# Reading a nanobody interface with a DUF2508 family protein

The starting design is a 124-residue nanobody that sits against a mostly helical surface of its target, a DUF2508 family protein. Nothing here is measured: all structures and effects on binding are computed.

Target sequence: MTMTKKEEIELAILYRKRNDLEKEIARVKAAHKRNEYAETNTYQLFILEDRLRWVEKKIARRERHDYN

Starting binder sequence: QVQLQESGGGLVQAGGSLRLSCTTSGRTDDIFTVSWFRQAPGEEREFVGAIFWASSRTYYADSVKGRFTISRDNAKNTFYLQMNSLKTEDTAVYYCAALLEPRFSRTAEDYNYWGQGTQVTVSS

In silico complex, binder last:
Amino acid sequence: MTMTKKEEIELAILYRKRNDLEKEIARVKAAHKRNEYAETNTYQLFILEDRLRWVEKKIARRERHDYN
Amino acid sequence: QVQLQESGGGLVQAGGSLRLSCTTSGRTDDIFTVSWFRQAPGEEREFVGAIFWASSRTYYADSVKGRFTISRDNAKNTFYLQMNSLKTEDTAVYYCAALLEPRFSRTAEDYNYWGQGTQVTVSS
């Protein structure tokens, strides 16, 4: 399957977003383990994980050429 | 191209319970959250609670926490708002709405798609 240039750029942006989200999640988890944050960190982590799932879903769809 | 439709509104006595449904259809793959809002006459739409599409995690406004529960039928594109211990101040038109951007918001203006609303009236 050959992707267009536009599709390749969109996928690359999603890969970057995934990597950034994974890094932020790791940072927040490390802070949580140290008990440096209160309920706010649990809420923050909750949202970040759902953002990652959303990005991963879009990546999977694009890798299969199943665009909306 | 997401459609939402609420149902289940009606008249209920204070202290009673009511369950609302929100059916989603169309191109639902990009939904990040489905949220419930309510609007009393002469007021702005007020956030009630949200459910995250992927995880089914929920979040509630303080005014309804402990009384309202959002759930989802995993086999269907239907979300529920279970309302218990209803008060007269819960009287409003209830809306479900979908946000297709990967951010959480309690602000009605941020939501992309809306249902038509269902009336809930709580009598004393």

All three of the binder's recognition loops, or CDRs, take part. In CDR1, Asp29 and Asp30 face a basic patch formed by target Lys57, Lys58 and Arg61, while Phe32 lies against target Asp50, Arg51 and Trp54. CDR2 follows the helix from target Tyr43 to Arg53. In CDR3, Pro102 meets target Arg51 and Trp54, and Phe104 meets target Tyr43 and Ile47.

Each design is built from, and compared with, the best one so far, called the template.

## Design 1: D29F and S55Y

Binder Asp29 makes a backbone hydrogen bond with target Lys57 and a salt bridge with Arg61, while binder Ser55 hydrogen-bonds to target Asp50. The D29F/S55Y variant is predicted to lose affinity.

It has no reliable bound pose. Trading small polar partners for bulky rings is a plausible cause, but the two mutations cannot be separated. Neither is kept.

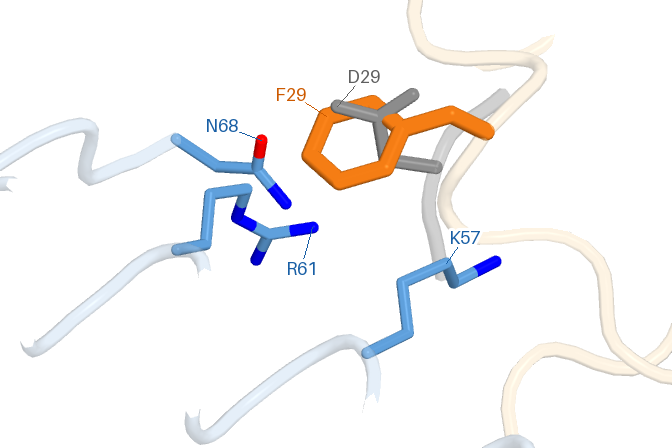
D29F laid onto the template's pose near target Lys57, Arg61 and Asn68, with the old side chain gray, the new one orange and target residues blue. Dashes in these pictures mark polar contacts in a single prediction; the text counts only contacts that most of the models share.

## Design 2: A54L

Binder Ala54, in CDR2, rests its methyl group on target Arg53. Against the template, A54L is predicted to bind far better.

Leucine keeps that contact and also reaches target Trp54. Elsewhere, binder Asp30 gains packing against target Trp54 and binder Pro102 against target Val55, although binder Ser55 loses its backbone hydrogen bond to target Asp50. The longer side chain probably buries nonpolar surface that alanine cannot reach. A54L joins the template.

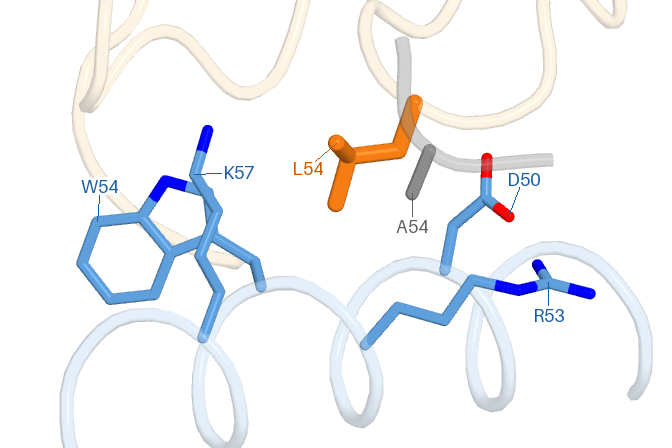
A54L with target Asp50, Arg53, Trp54 and Lys57.

## Design 3: P102W and R103E

Binder Pro102 nestles against target Arg51, Trp54 and Val55, with a backbone hydrogen bond to Arg51, which binder Arg103 only grazes. The predicted effect of P102W with R103E is detrimental.

Tryptophan reaches target Lys17 and Leu21 but gives up Trp54, and the glutamate remains marginal. In CDR1, Asp29 loses its salt bridge to target Arg61 and Asp30 its backbone bond to target Trp54. These losses may outweigh the gains, which include added contacts for binder Ser55. The template stays.

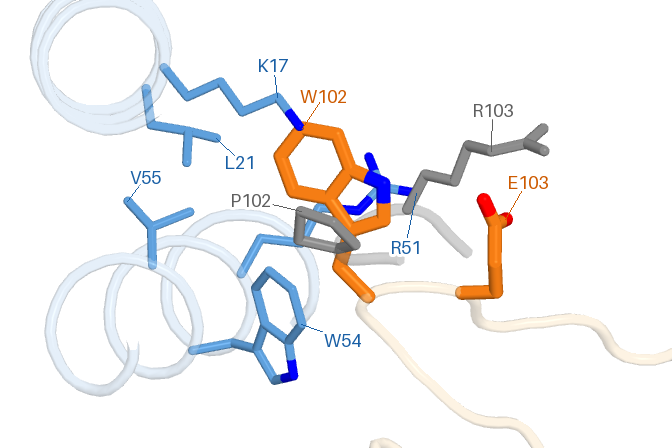
P102W and R103E with target Lys17, Leu21, Arg51, Trp54 and Val55.

## Design 4: S55N and F104I

Binder Ser55 hydrogen-bonds to target Asp50, and binder Phe104 covers target Ile47. Taken together, S55N and F104I appear in the model to disfavor binding strongly.

The binder cannot be placed with confidence. Asparagine may not reproduce serine's bonding geometry, or isoleucine may lack the ring's reach. Both are dropped.

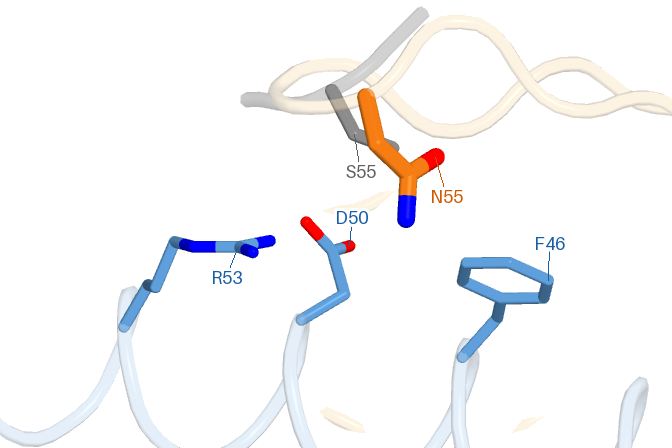
S55N with target Phe46, Asp50 and Arg53.

## Design 5: D29K and N112D

Binder Asp29 still bonds with target Lys57 and Arg61, whereas binder Asn112, in CDR3, has no lasting target contact. The D29K/N112D variant is predicted to gain affinity.

Lysine now lies along target Arg61 and Asn68, and binder Asp112 stays out of the interface. Notice that a salt bridge is given up: a long side chain reaching toward the target's terminal loop may be worth more here. This design alone cannot assign the credit, and both mutations enter the template.

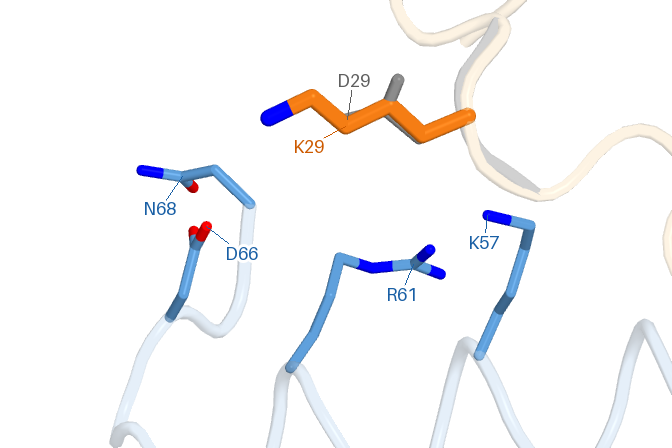
D29K with target Lys57, Arg61, Asp66 and Asn68.

## Design 6: K29L and F32T

Binder Lys29 touches target Arg61 and Asn68, and binder Phe32 sits among target Asp50, Arg51 and Trp54. Compared with the template, K29L with F32T is computed to bind far worse.

No trustworthy pose emerges. Threonine is probably too small to replace a ring in the middle of the site, though removing the lysine's charge may also matter. Neither mutation is retained.

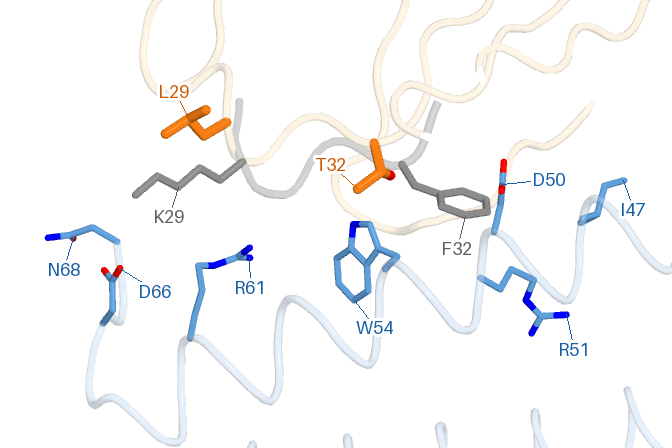
F32T and K29L laid onto the template's pose, with target Ile47, Asp50, Arg51, Trp54, Arg61, Asp66 and Asn68.

## Design 7: R103T

Binder Arg103 makes only glancing contact with target Arg51. The modelled effect of R103T on binding is strongly detrimental.

Threonine brushes the same residue, and binder Arg27 now comes near the like charge of target Lys58. That repulsion may contribute, but the local contacts do not explain so large a loss. The template keeps its arginine.

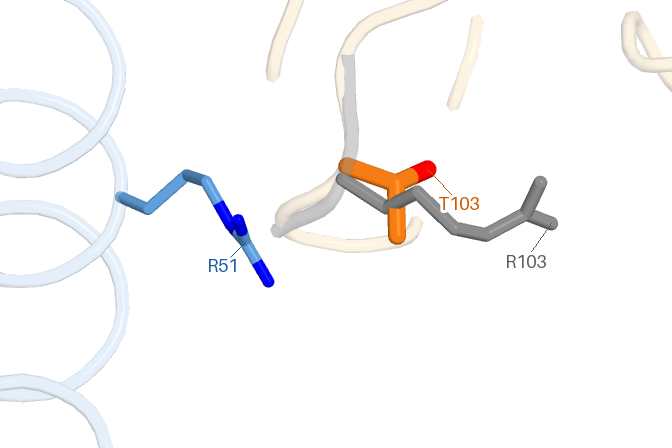
R103T with target Arg51.

## Design 8: L99R

Binder Leu99, near the start of CDR3, has no persistent contact with the target. Taken on its own, L99R is predicted to disfavor binding strongly.

The model finds no dependable pose. Leucine may support the loop from within, a job that a charged side chain would do poorly. The mutation is discarded.

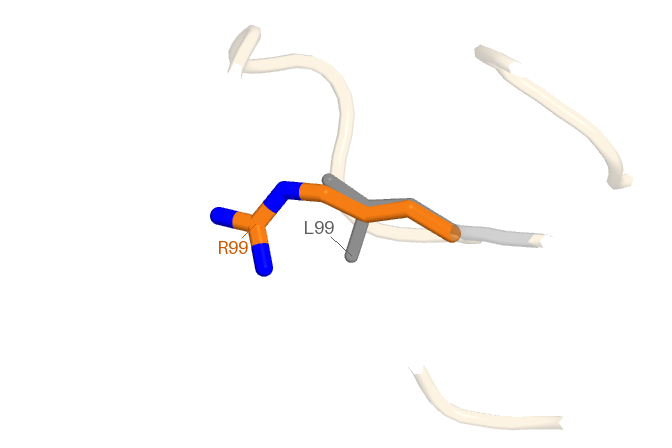
L99R laid onto the template's pose, with no target residue close enough to draw.

## Design 9: S55A and R57V

Binder Ser55 bonds to target Asp50. Binder Arg57 leans on target Phe46 and pairs with Glu49, although it also lies near the positive target Arg53. The S55A/R57V variant is expected to lose a great deal of affinity.

Its placement is uncertain. Any relief from charge repulsion is presumably outweighed by removing the hydroxyl, the long charged side chain, or both. The template is unchanged.

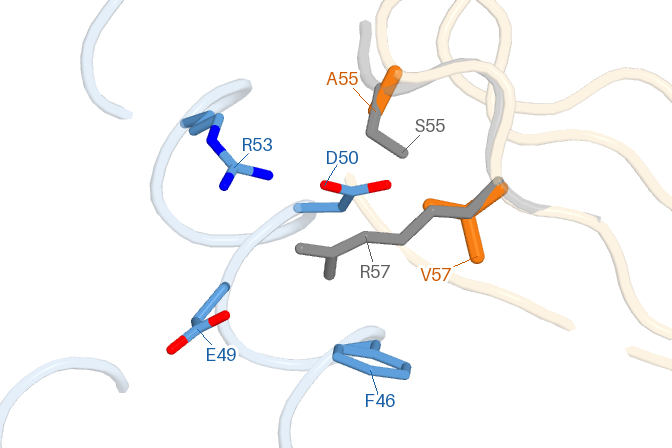
R57V and S55A laid onto the template's pose, with target Phe46, Glu49, Asp50 and Arg53.

## Design 10: T107R

Binder Thr107, in CDR3, does not consistently touch the target. Relative to the template, T107R is predicted to bind worse.

Arginine finds no partner either, so contacts do not explain the result. Threonine stays.

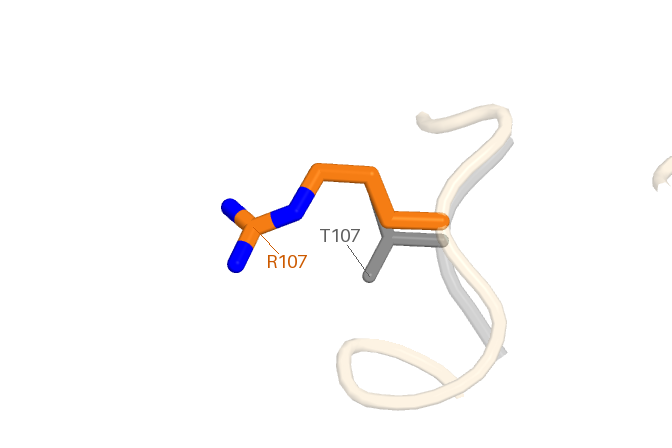
T107R, with no target residue near enough to show.

## Design 11: F52M and S105T

Binder Phe52, in CDR2, presses on target Ile47 and Asp50, while binder Ser105, in CDR3, has no stable target contact. The computed effect of F52M with S105T is favorable.

Methionine touches only target Asp50, and binder Tyr59 picks up target Ile47. Binder Thr105 remains out of contact. A flexible side chain may let CDR2 settle more comfortably, but threonine could also act through the shape of CDR3. Both mutations are carried forward.

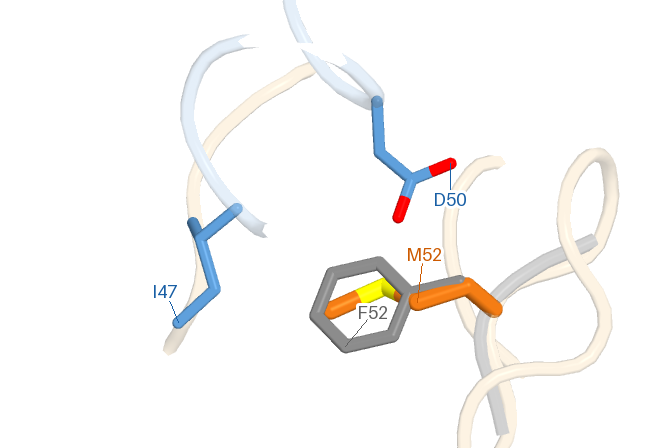
F52M with target Ile47 and Asp50.

## Design 12: K29R

In the current template, binder Lys29 lies against target Arg61 and Asn68 and also forms a salt bridge with Asp66. By itself, K29R appears about neutral for predicted binding.

Arginine preserves those contacts and adds hydrogen bonds to the backbone of target Asp66 and Asn68, but brings its charge close to target Arg61. The gain and the repulsion may cancel. Lysine remains in the template.

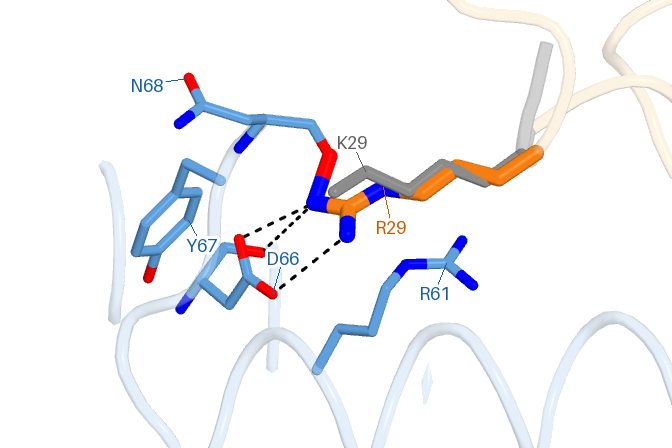
K29R with target Arg61, Asp66, Tyr67 and Asn68.

## Design 13: I31L

Binder Ile31, in CDR1, only skims target Trp54. The I31L variant is predicted to lose affinity by a wide margin.

Leucine gains a backbone hydrogen bond with that tryptophan, yet binder Leu54 loses target Lys57 and binder Tyr59 loses target Ile47. Isoleucine branches close to the backbone and may hold CDR1 in a shape that seats the other loops. It is retained.

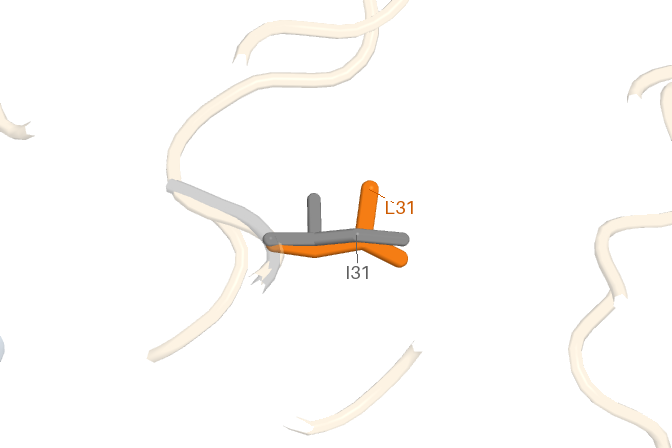
I31L, with no target residue close enough to draw.

## Design 14: R27K

Binder Arg27, initially hydrogen-bonded to target Asn68, by now hardly reaches it. Set against the template, R27K is predicted to be roughly equivalent.

Lysine makes no lasting target contact. This position seems peripheral enough to tolerate a swap that conserves charge. The template keeps arginine.

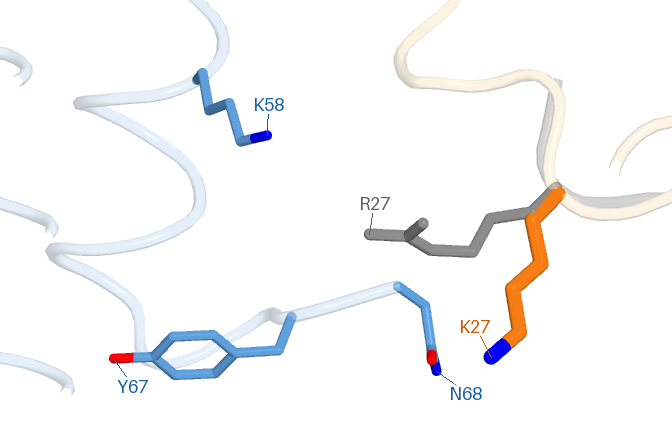
R27K with target Lys58, Tyr67 and Asn68.

## Design 15: I31P

Binder Ile31, with its faint contact to target Trp54, sits between binder Asp30 and Phe32. The predicted effect of I31P is severely detrimental.

No convincing pose results. Proline restricts the backbone and removes its amide hydrogen, which could misplace both neighbors. As with leucine, the likely issue is loop shape, and the mutation is not kept.

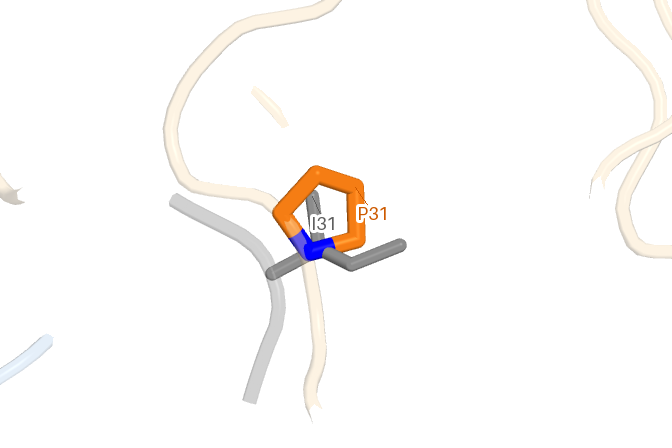
I31P, with no target residue within drawing range.

## Design 16: L54F

Binder Leu54 now fits against target Arg53, Trp54 and Lys57. On its own, L54F appears in the model to disfavor binding heavily.

The variant cannot be positioned reliably. Together with A54L, this suggests a limit on size and shape: alanine underfills the space, whereas a rigid ring may crowd it. Leucine stays.

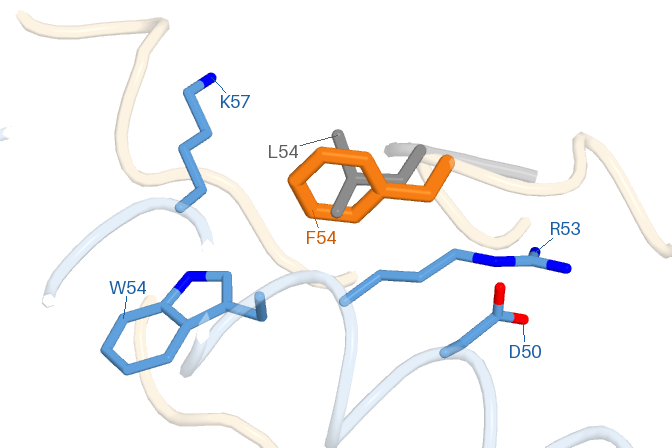
L54F with target Asp50, Arg53, Trp54 and Lys57.

## Design 17: K29D

This mutation restores the starting residue in place of binder Lys29, which contacts target Arg61, Asp66 and Asn68. The K29D variant is predicted to lose affinity.

Aspartate recovers the backbone bond with target Lys57, but not its original salt bridge, and the lysine's contacts disappear. Because binder Asp112 is still present, this comparison isolates position 29. It supports a preference for a long, positive side chain, and lysine is kept.

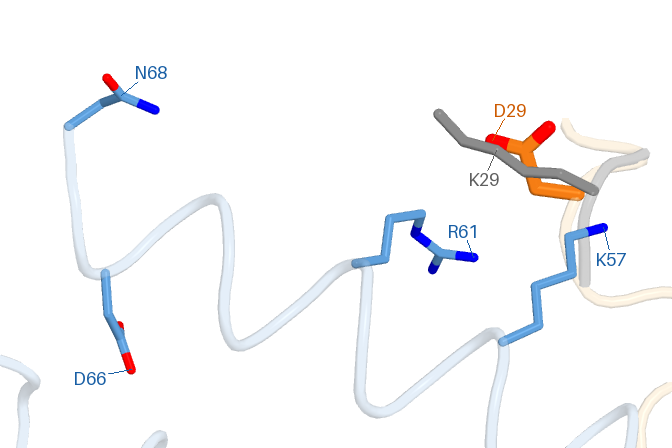
K29D with target Lys57, Arg61, Asp66 and Asn68.

## Design 18: P102R and R103N

Binder Pro102 now contacts target Lys17, Arg51, Trp54 and Val55 and retains its backbone bond to Arg51, which binder Arg103 just brushes. Against the template, P102R with R103N is computed to bind far worse.

The pose shifts, neither new residue holds a target contact, and binder Asp30 loses its salt bridge to target Lys58. Arginine probably suits proline's snug, positively charged surroundings poorly. However, R103T shows that replacing binder Arg103 can be costly by itself. Neither mutation is adopted.

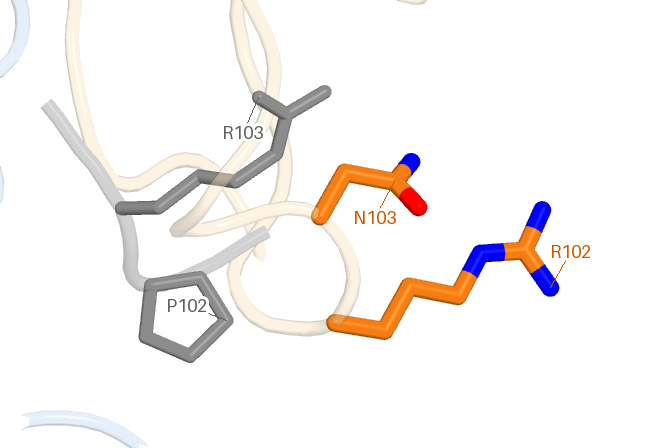
P102R and R103N, with the old binder laid onto the new pose and no target residue close enough to draw.

## The resulting binder

The best overall is design 11, which carries D29K, F52M, A54L, S105T and N112D. It is predicted to bind far better than the start, with moderate confidence in the modelled interface.

Final binder sequence: QVQLQESGGGLVQAGGSLRLSCTTSGRTKDIFTVSWFRQAPGEEREFVGAIMWLSSRTYYADSVKGRFTISRDNAKNTFYLQMNSLKTEDTAVYYCAALLEPRFTRTAEDYDYWGQGTQVTVSS

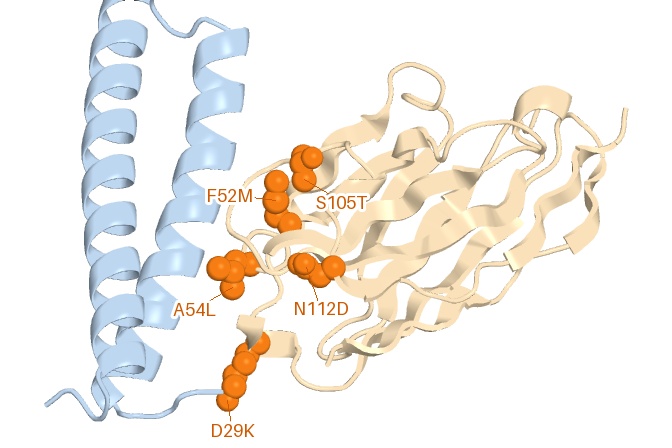
The whole final complex, with the target pale blue, the binder pale orange and side chains that differ from the start as orange spheres.

## What this target wants from a binder

The predictions favor close, well-sized packing around target Asp50 to Trp54. The clearest case is binder position 54, where leucine does far better than alanine or phenylalanine. The aromatic Phe32 and compact Pro102 of the binder also surround target Trp54, while binder Tyr59 and Phe104 cover the patch at target Tyr43 and Ile47. Binder Ser55 offers a small hydroxyl to target Asp50, binder Met52 rests against the same residue, and binder Arg57 lies on target Phe46. Evidence for these supporting positions comes from contacts or paired mutations, so their separate contributions are uncertain.

At the charged end of the site, the predictions favor a long, positive side chain at binder position 29, either lysine or arginine, reaching target Asp66 and Asn68. Next to it, the acidic binder Asp30, never mutated here, pairs with target Lys58 and Arg61.

The predictions argue against a bulky ring at binder position 54, and against mutation pairs that remove binder Phe32, Ser55 or Pro102. They also favor leaving binder Ile31, Leu99, Arg103 and Thr107 in place: these make little or no target contact, yet every replacement tried lowers predicted binding.